Tuning a minibinder against a UPF0033 domain

The target is a UPF0033 domain-containing protein from Alphaproteobacteria, and the sequence used here may be just one domain of it.

Target sequence: MTENHSENTLDLSGLLCPLPVLKARKRLEGMAPGAILKVIATDPMSAIDMPHFCNEQGHELLDQQQHGPALIFRIRRS

The binder is a helical miniprotein of 76 residues, which starts as: QSAVLSKLSPEELEMLMRAARRYARKNGVPFEIVWNAVEAILEGENEAGYKRAVEILFPGSPEEERMERVFERLLQ

Structure prediction before any mutation:
Amino acid sequence: MTENHSENTLDLSGLLCPLPVLKARKRLEGMAPGAILKVIATDPMSAIDMPHFCNEQGHELLDQQQHGPALIFRIRRS
Amino acid sequence: QSAVLSKLSPEELEMLMRAARRYARKNGVPFEIVWNAVEAILEGENEAGYKRAVEILFPGSPEEERMERVFERLLQ
Repeated sequence: MTENHSENTLDLSGLLCPLPVLKARKRLEGMAPGAILKVIATDPMSAIDMPHFCNEQGHELLDQQQHGPALIFRIRRS
Repeated sequence: QSAVLSKLSPEELEMLMRAARRYARKNGVPFEIVWNAVEAILEGENEAGYKRAVEILFPGSPEEERMERVFERLLQ
């Protein structure tokens, strides 16, 4: 059974501030409003600056989880 | 539990925790997640991360300069 996955995923593991936010911004700019981006990051700073970025740009932070060293964000483009 | 947290005075720790709670409320993020990030940033000894954390957690605050000095101390 093949699932059709509509979620965009951006793996930013290993990247340090400010790169995760900059790359997430660029990817979101290329997506349609309402589309959802899943971001994977390992820089602890992302837990602080990614929600801040979403708030500043008007994107909706749908979910934020921590799985070991990985931080997972689900962001809806405004 | 963290060795780096024991390097903070009670006042410094309380100042960080207040900022983390304020940030968590403003951005709709569970406090535990914000606090885990603060602890990891402290342990990571990353100057750029420290400066960014101060800018986000203490914007335009008298506590900003004080926290900058705390982070500088931890980087020595």

The site centres on a helical stretch of the target, where nonpolar P44, M45, A47, I48 and P51 lie among polar D49, H52 and N55. Beside it, a strand carries Q64, Q65 and Q66.

All structures and binding outcomes here are predictions from modeled complexes, not measurements. Each round makes one or more swaps in the baseline, meaning the best binder so far.

Round 1. Statement: A53E is predicted to impair recognition of the target. True?

Result: True, predicted recognition is impaired. A53, in the binder's fourth helix, only grazes target M45, and with glutamate there the binder has no reliable placement. A likely reason is the cost of pressing a charge against a nonpolar surface. The starting design remains the baseline.

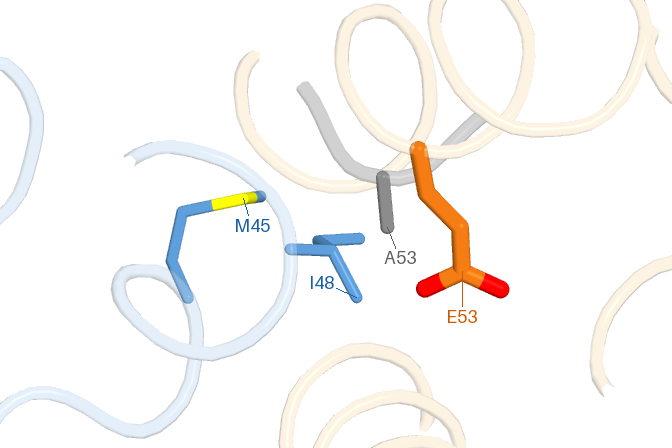
A53E beside target M45 and I48, with the old side chain gray, the new one orange and target residues blue. These views use one predicted model apiece and draw its polar contacts as dashes; the text counts only contacts that most of the models share.

Round 2. Can you say whether A37G hurts or helps predicted binding?

Result: It hurts. A37, in the binder's third helix, rests against target I48, and the glycine version yields no convincing complex. Glycine removes the contacting methyl group and tends to loosen helices, and either effect could matter. The swap is dropped.

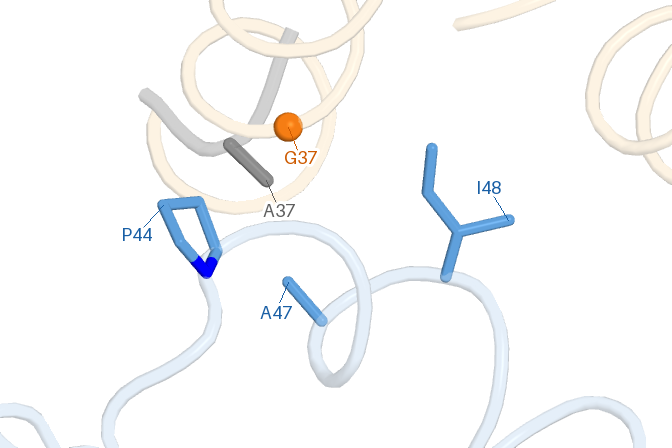
A37G with target P44, A47 and I48.

Round 3. Compared with the baseline, does the I56A version have improved modeled binding?

Result: No, modeled binding declines. From the binder's fourth helix, I56 lies across target M45, I48, D49 and H52. Alanine is probably too short to cover that surface, and the variant cannot be placed with confidence. Isoleucine stays.

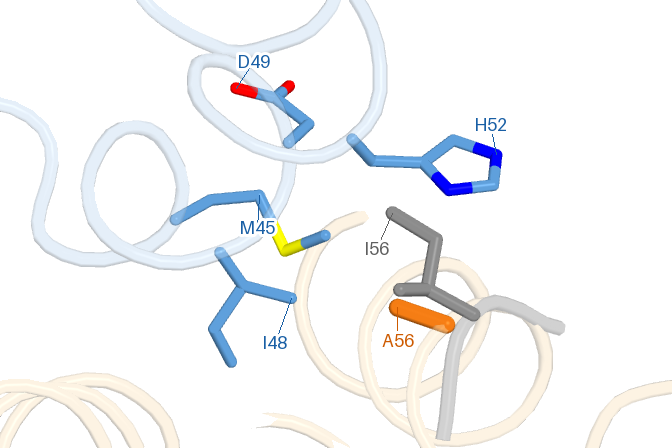
I56A laid onto the earlier design's pose, with target M45, I48, D49 and H52.

Round 4. Does I56H weaken or strengthen the predicted association?

Result: It weakens it. Histidine offers more bulk than alanine, yet again no dependable arrangement emerges. Its flat, polar ring appears to be a poor substitute for a branched hydrocarbon against target M45 and I48. The baseline is unchanged.

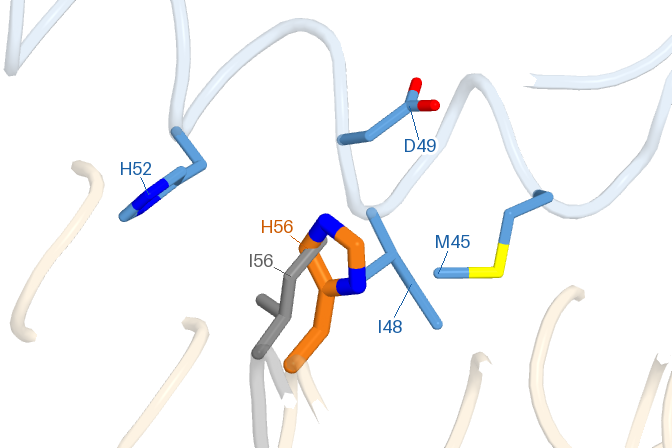
I56H with target M45, I48, D49 and H52.

Round 5. Statement: A19G, I41V and E68R together would impair modeled recognition. True?

Result: True, modeled recognition suffers, and the binder's position becomes uncertain. Binder I41, in the third helix, meets target P44 and M45, while A19 in the second helix and E68 in the fifth have no lasting contact. Shortening I41 or loosening a helix with glycine could be responsible, but the effects cannot be separated. None is kept.

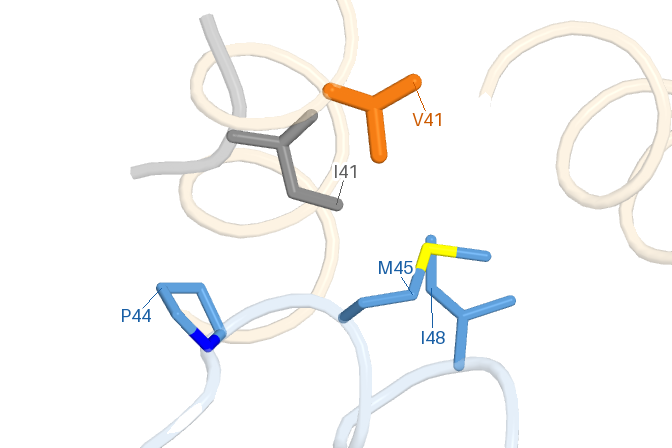
I41V with target P44, M45 and I48.

Round 6. Would you say that P30S, G44S and P59R together hurt or help predicted binding?

Result: They help, by a wide margin. Binder positions 30 and 59 are in loops and 44 is in the third helix, and none holds a steady contact with the target before or just after the change. Elsewhere, binder I33 now settles against target Q65 and Q66.

Replacing prolines and a glycine alters the backbone's preferred shapes, so the benefit may be indirect. The contacts do not reveal which swap matters. All three enter the baseline.

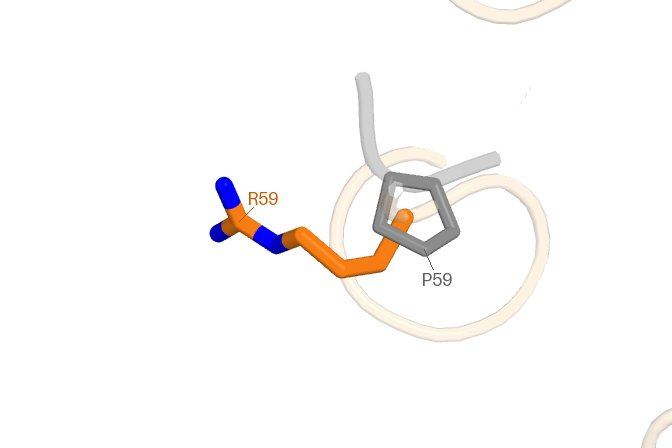
P59R, with no target residue near enough to be drawn.

Round 7. Against this new baseline, does the A37G version show improved predicted binding?

Result: No, predicted binding is on a par. Binder A37 now only skims target P44 and A47, as does glycine. In the variant, binder N36 gains a hydrogen bond to target Q66 and binder I41 reaches target I48, without net benefit. The swap that hurt in round 2 may be tolerated because the methyl group no longer leans on I48. Alanine is retained.

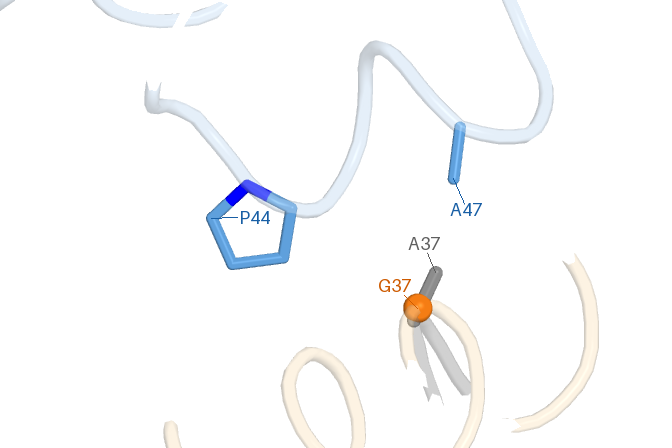
A37G with target P44 and A47.

Round 8. Does the variant with Y23F, I41V and L57E weaken or strengthen the modeled association?

Result: It weakens it greatly, leaving no credible complex. In the baseline, Y23 in the binder's second helix hydrogen-bonds to the target backbone at I48 and H52 and rests on I48. Binder I41 meets target M45, and L57 in the fourth helix meets target I48. A charge next to I48 is a plausible culprit, but all these contacts are altered at once, so no single swap can be blamed. The set is discarded.

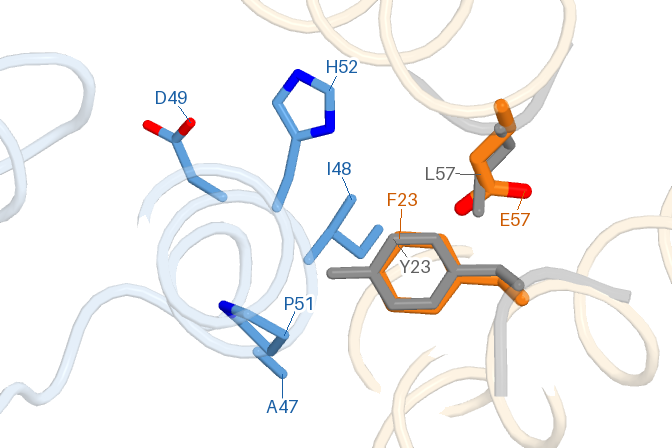
Y23F and L57E with target A47, I48, D49, P51 and H52.

Round 9. Statement: N36Q is expected to impair recognition of the target. True?

Result: True, predicted recognition is severely impaired. N36, in the binder's third helix, lightly brushes target Q66. Glutamine keeps the amide and adds only a methylene group, yet the binder loses its well-defined position. Reach may be critical here, though so faint a contact hardly explains so large a loss. Asparagine stays.

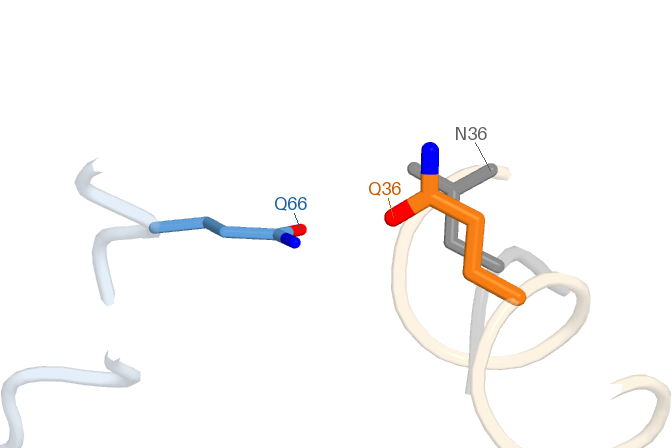
N36Q with target Q66.

Round 10. Can you say whether A3N, A37T and A53I together hurt or help computed binding?

Result: They hurt badly, and no trustworthy placement remains. A3, in the binder's first helix, has no regular contact, while its A37 skims target P44 and A47 and its A53 grazes target M45. Threonine and isoleucine both branch close to the backbone and might crowd the interface, although neither is tested alone. The baseline holds.

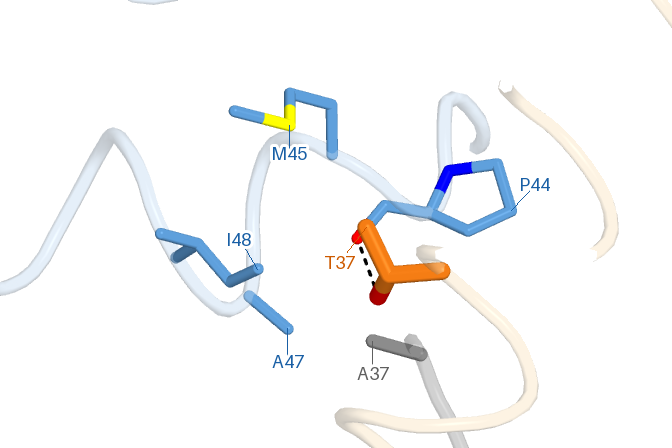
A37T with target P44, M45, A47 and I48.

Round 11. Compared with the baseline, is modeled binding improved in the A37M version?

Result: No, modeled binding declines sharply. Alanine fits beside target P44 and A47, whereas methionine leaves the complex unresolved. Since glycine is tolerated on this same baseline, the likely explanation is a lack of room for a long side chain. A light contact need not mean an empty pocket, and alanine is kept.

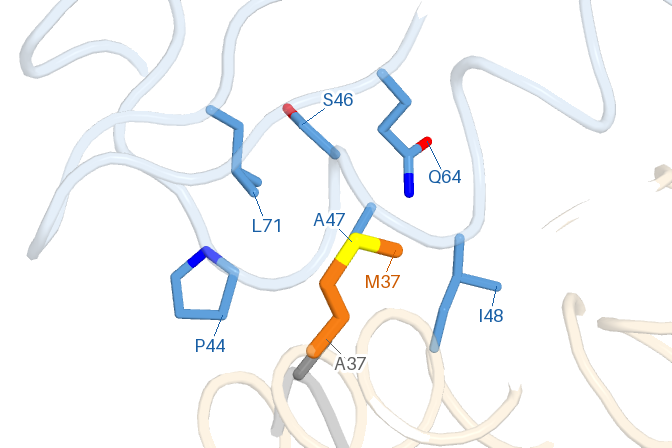
A37M laid onto the earlier design's pose, with target P44, S46, A47, I48, Q64 and L71.

Round 12. Does L57M weaken or strengthen the predicted association?

Result: It weakens it. Leucine and methionine both sit against target I48, so the contacts do not account for the difference. Perhaps the branched, less flexible leucine fits at a lower cost in lost motion. It remains in the baseline.

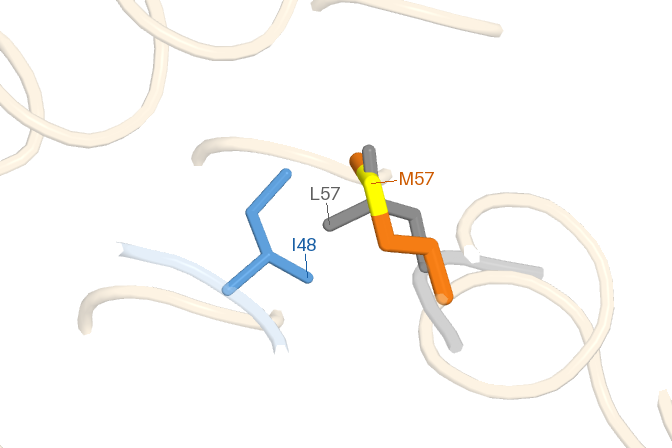
L57M with target I48.

Round 13. Statement: I56V would impair computed recognition of the target. True?

Result: True, and the computed loss is large. Binder I56 now lies against target I48, D49 and H52. Valine is similarly branched and nonpolar, only a carbon smaller, yet it gives no reliable complex. This suggests that isoleucine's full reach matters, and the swap is dropped.

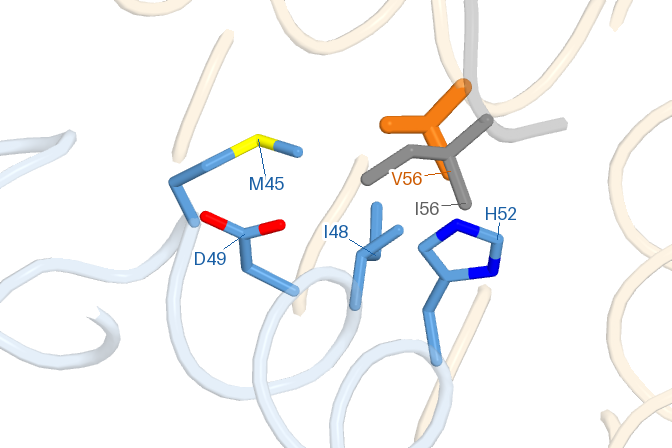
I56V with target M45, I48, D49 and H52.

Round 14. Would you say I56T hurts or helps predicted binding?

Result: It hurts a great deal. Threonine is about the size of valine and carries a hydroxyl, but despite the polar target residues D49 and H52 nearby, the binder finds no settled position. Alanine, histidine, valine and threonine together imply that this spot needs both length and nonpolar character. Isoleucine stays.

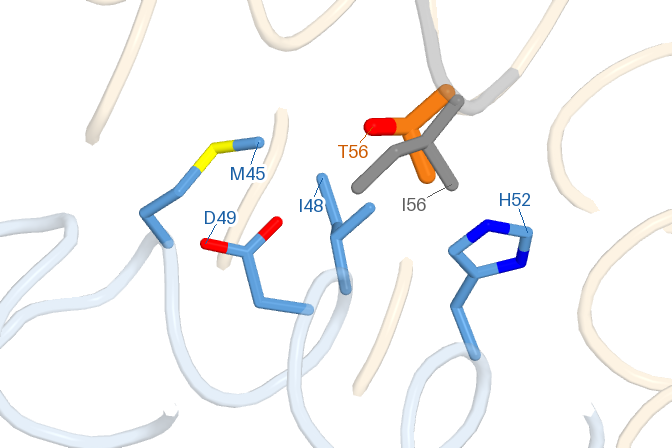
I56T with target M45, I48, D49 and H52.

Round 15. Set beside the baseline, does the N27L version have improved predicted binding?

Result: No, predicted binding declines. N27, in the binder's second helix, touches target P51, and leucine keeps that contact while extending to target N55. Binder R52 also gains a salt bridge with target D49, but binder I33 parts from target Q65. Losing that hold on the strand may outweigh the additions, so new contacts alone are a poor guide. The swap is not kept.

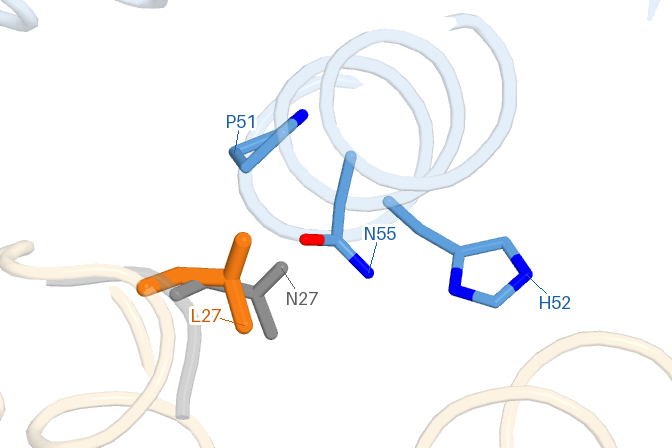
N27L with target P51, H52 and N55.

Round 16. Does A53M weaken or strengthen the modeled association?

Result: It strengthens it. Where alanine only grazes target M45, methionine reaches target I48. Binder N36 gains a hydrogen bond to target Q66, while binder L57 gives up its contact with I48. A flexible, uncharged chain seems to suit this nonpolar patch in a way that the glutamate of round 1 does not. A53M joins the baseline.

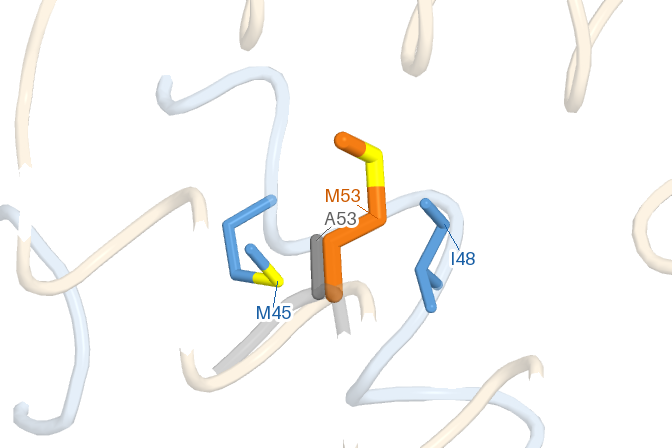
A53M with target M45 and I48.

Round 17. Statement: Y23F is predicted to impair recognition of the target. True?

Result: Not true; predicted recognition improves greatly. Removing the hydroxyl ends the hydrogen bonding to the target backbone at I48 and H52, but the ring stays on I48 and now also lies against target P51. Freed from positioning a polar group, it may nestle more closely into the nonpolar surface.

Y23F is carried forward. It also belongs to the discarded set of round 8, which casts suspicion on I41V or L57E, although that baseline lacks M53.

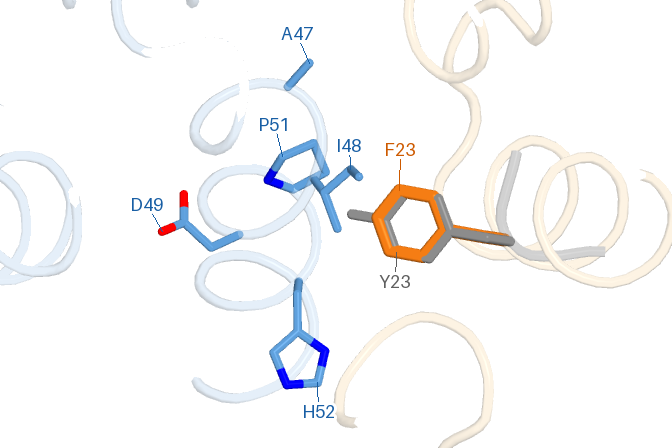
Y23F with target A47, I48, D49, P51 and H52.

Round 18. Can you say whether F23W, V29S and I33N together hurt or help modeled binding?

Result: They hurt. Tryptophan keeps the ring's contacts with target I48 and P51. However, the binder's loop residue V29 meets target P51 and Q64, its third-helix I33 spans target Q64, Q65 and Q66, and their polar replacements hold none of these.

The binder also loses the contacts of N27 with target P51, N36 with target Q66 and A37 with target P44. Its own A48 and R52 pick up target C17, and R52 meets target D49. This looks like a shift away from the strand, though the larger ring could contribute too. The set is dropped.

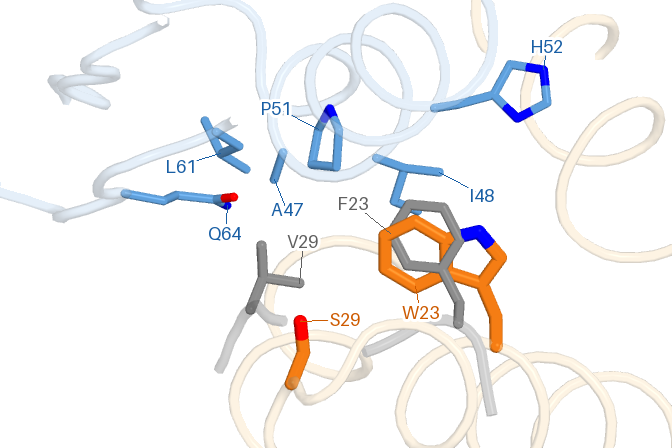
F23W and V29S with target A47, I48, P51, H52, L61 and Q64.

The best design overall is the baseline from round 17, carrying P30S, G44S, P59R, A53M and Y23F. It is predicted to bind far better than the start, and its interface is modeled with confidence.

Final sequence: QSAVLSKLSPEELEMLMRAARRFARKNGVSFEIVWNAVEAILESENEAGYKRMVEILFRGSPEEERMERVFERLLQ

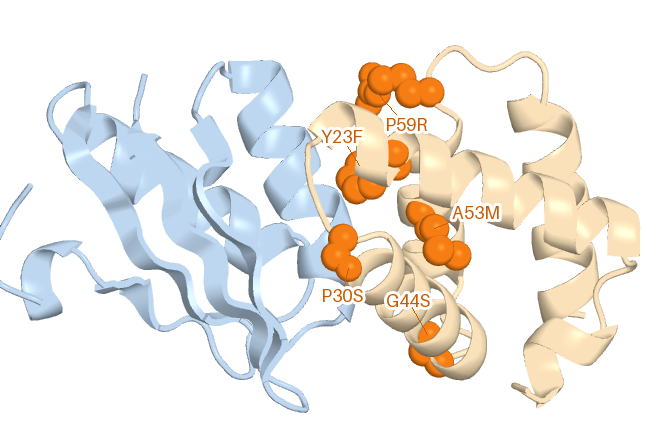
The whole final complex, with the target pale blue, the binder pale orange and side chains that differ from the start as orange spheres.

For this target, the predictions favor a nonpolar cluster around its I48. The binder supplies phenylalanine at 23, which also covers target P51, methionine at 53, and isoleucine at 56, which extends to target D49 and H52. Binder position 37 is best kept small, with alanine joining A40 and I41 against target P44, while binder I41 and R52 cover target M45.

Along the target's Q64 to Q66 strand, the favored binder has nonpolar V29 and I33 and the short amide of N36. It keeps asparagine at 27 and leucine at 57. Its S30, S44 and R59 are supported only as a group, with R59 touching target H52 in the final complex.

The predictions argue against a negative charge at binder position 53, a shorter or more polar residue at 56, bulk at 37, a longer amide at 36, and changes that draw I33 away from the target's strand.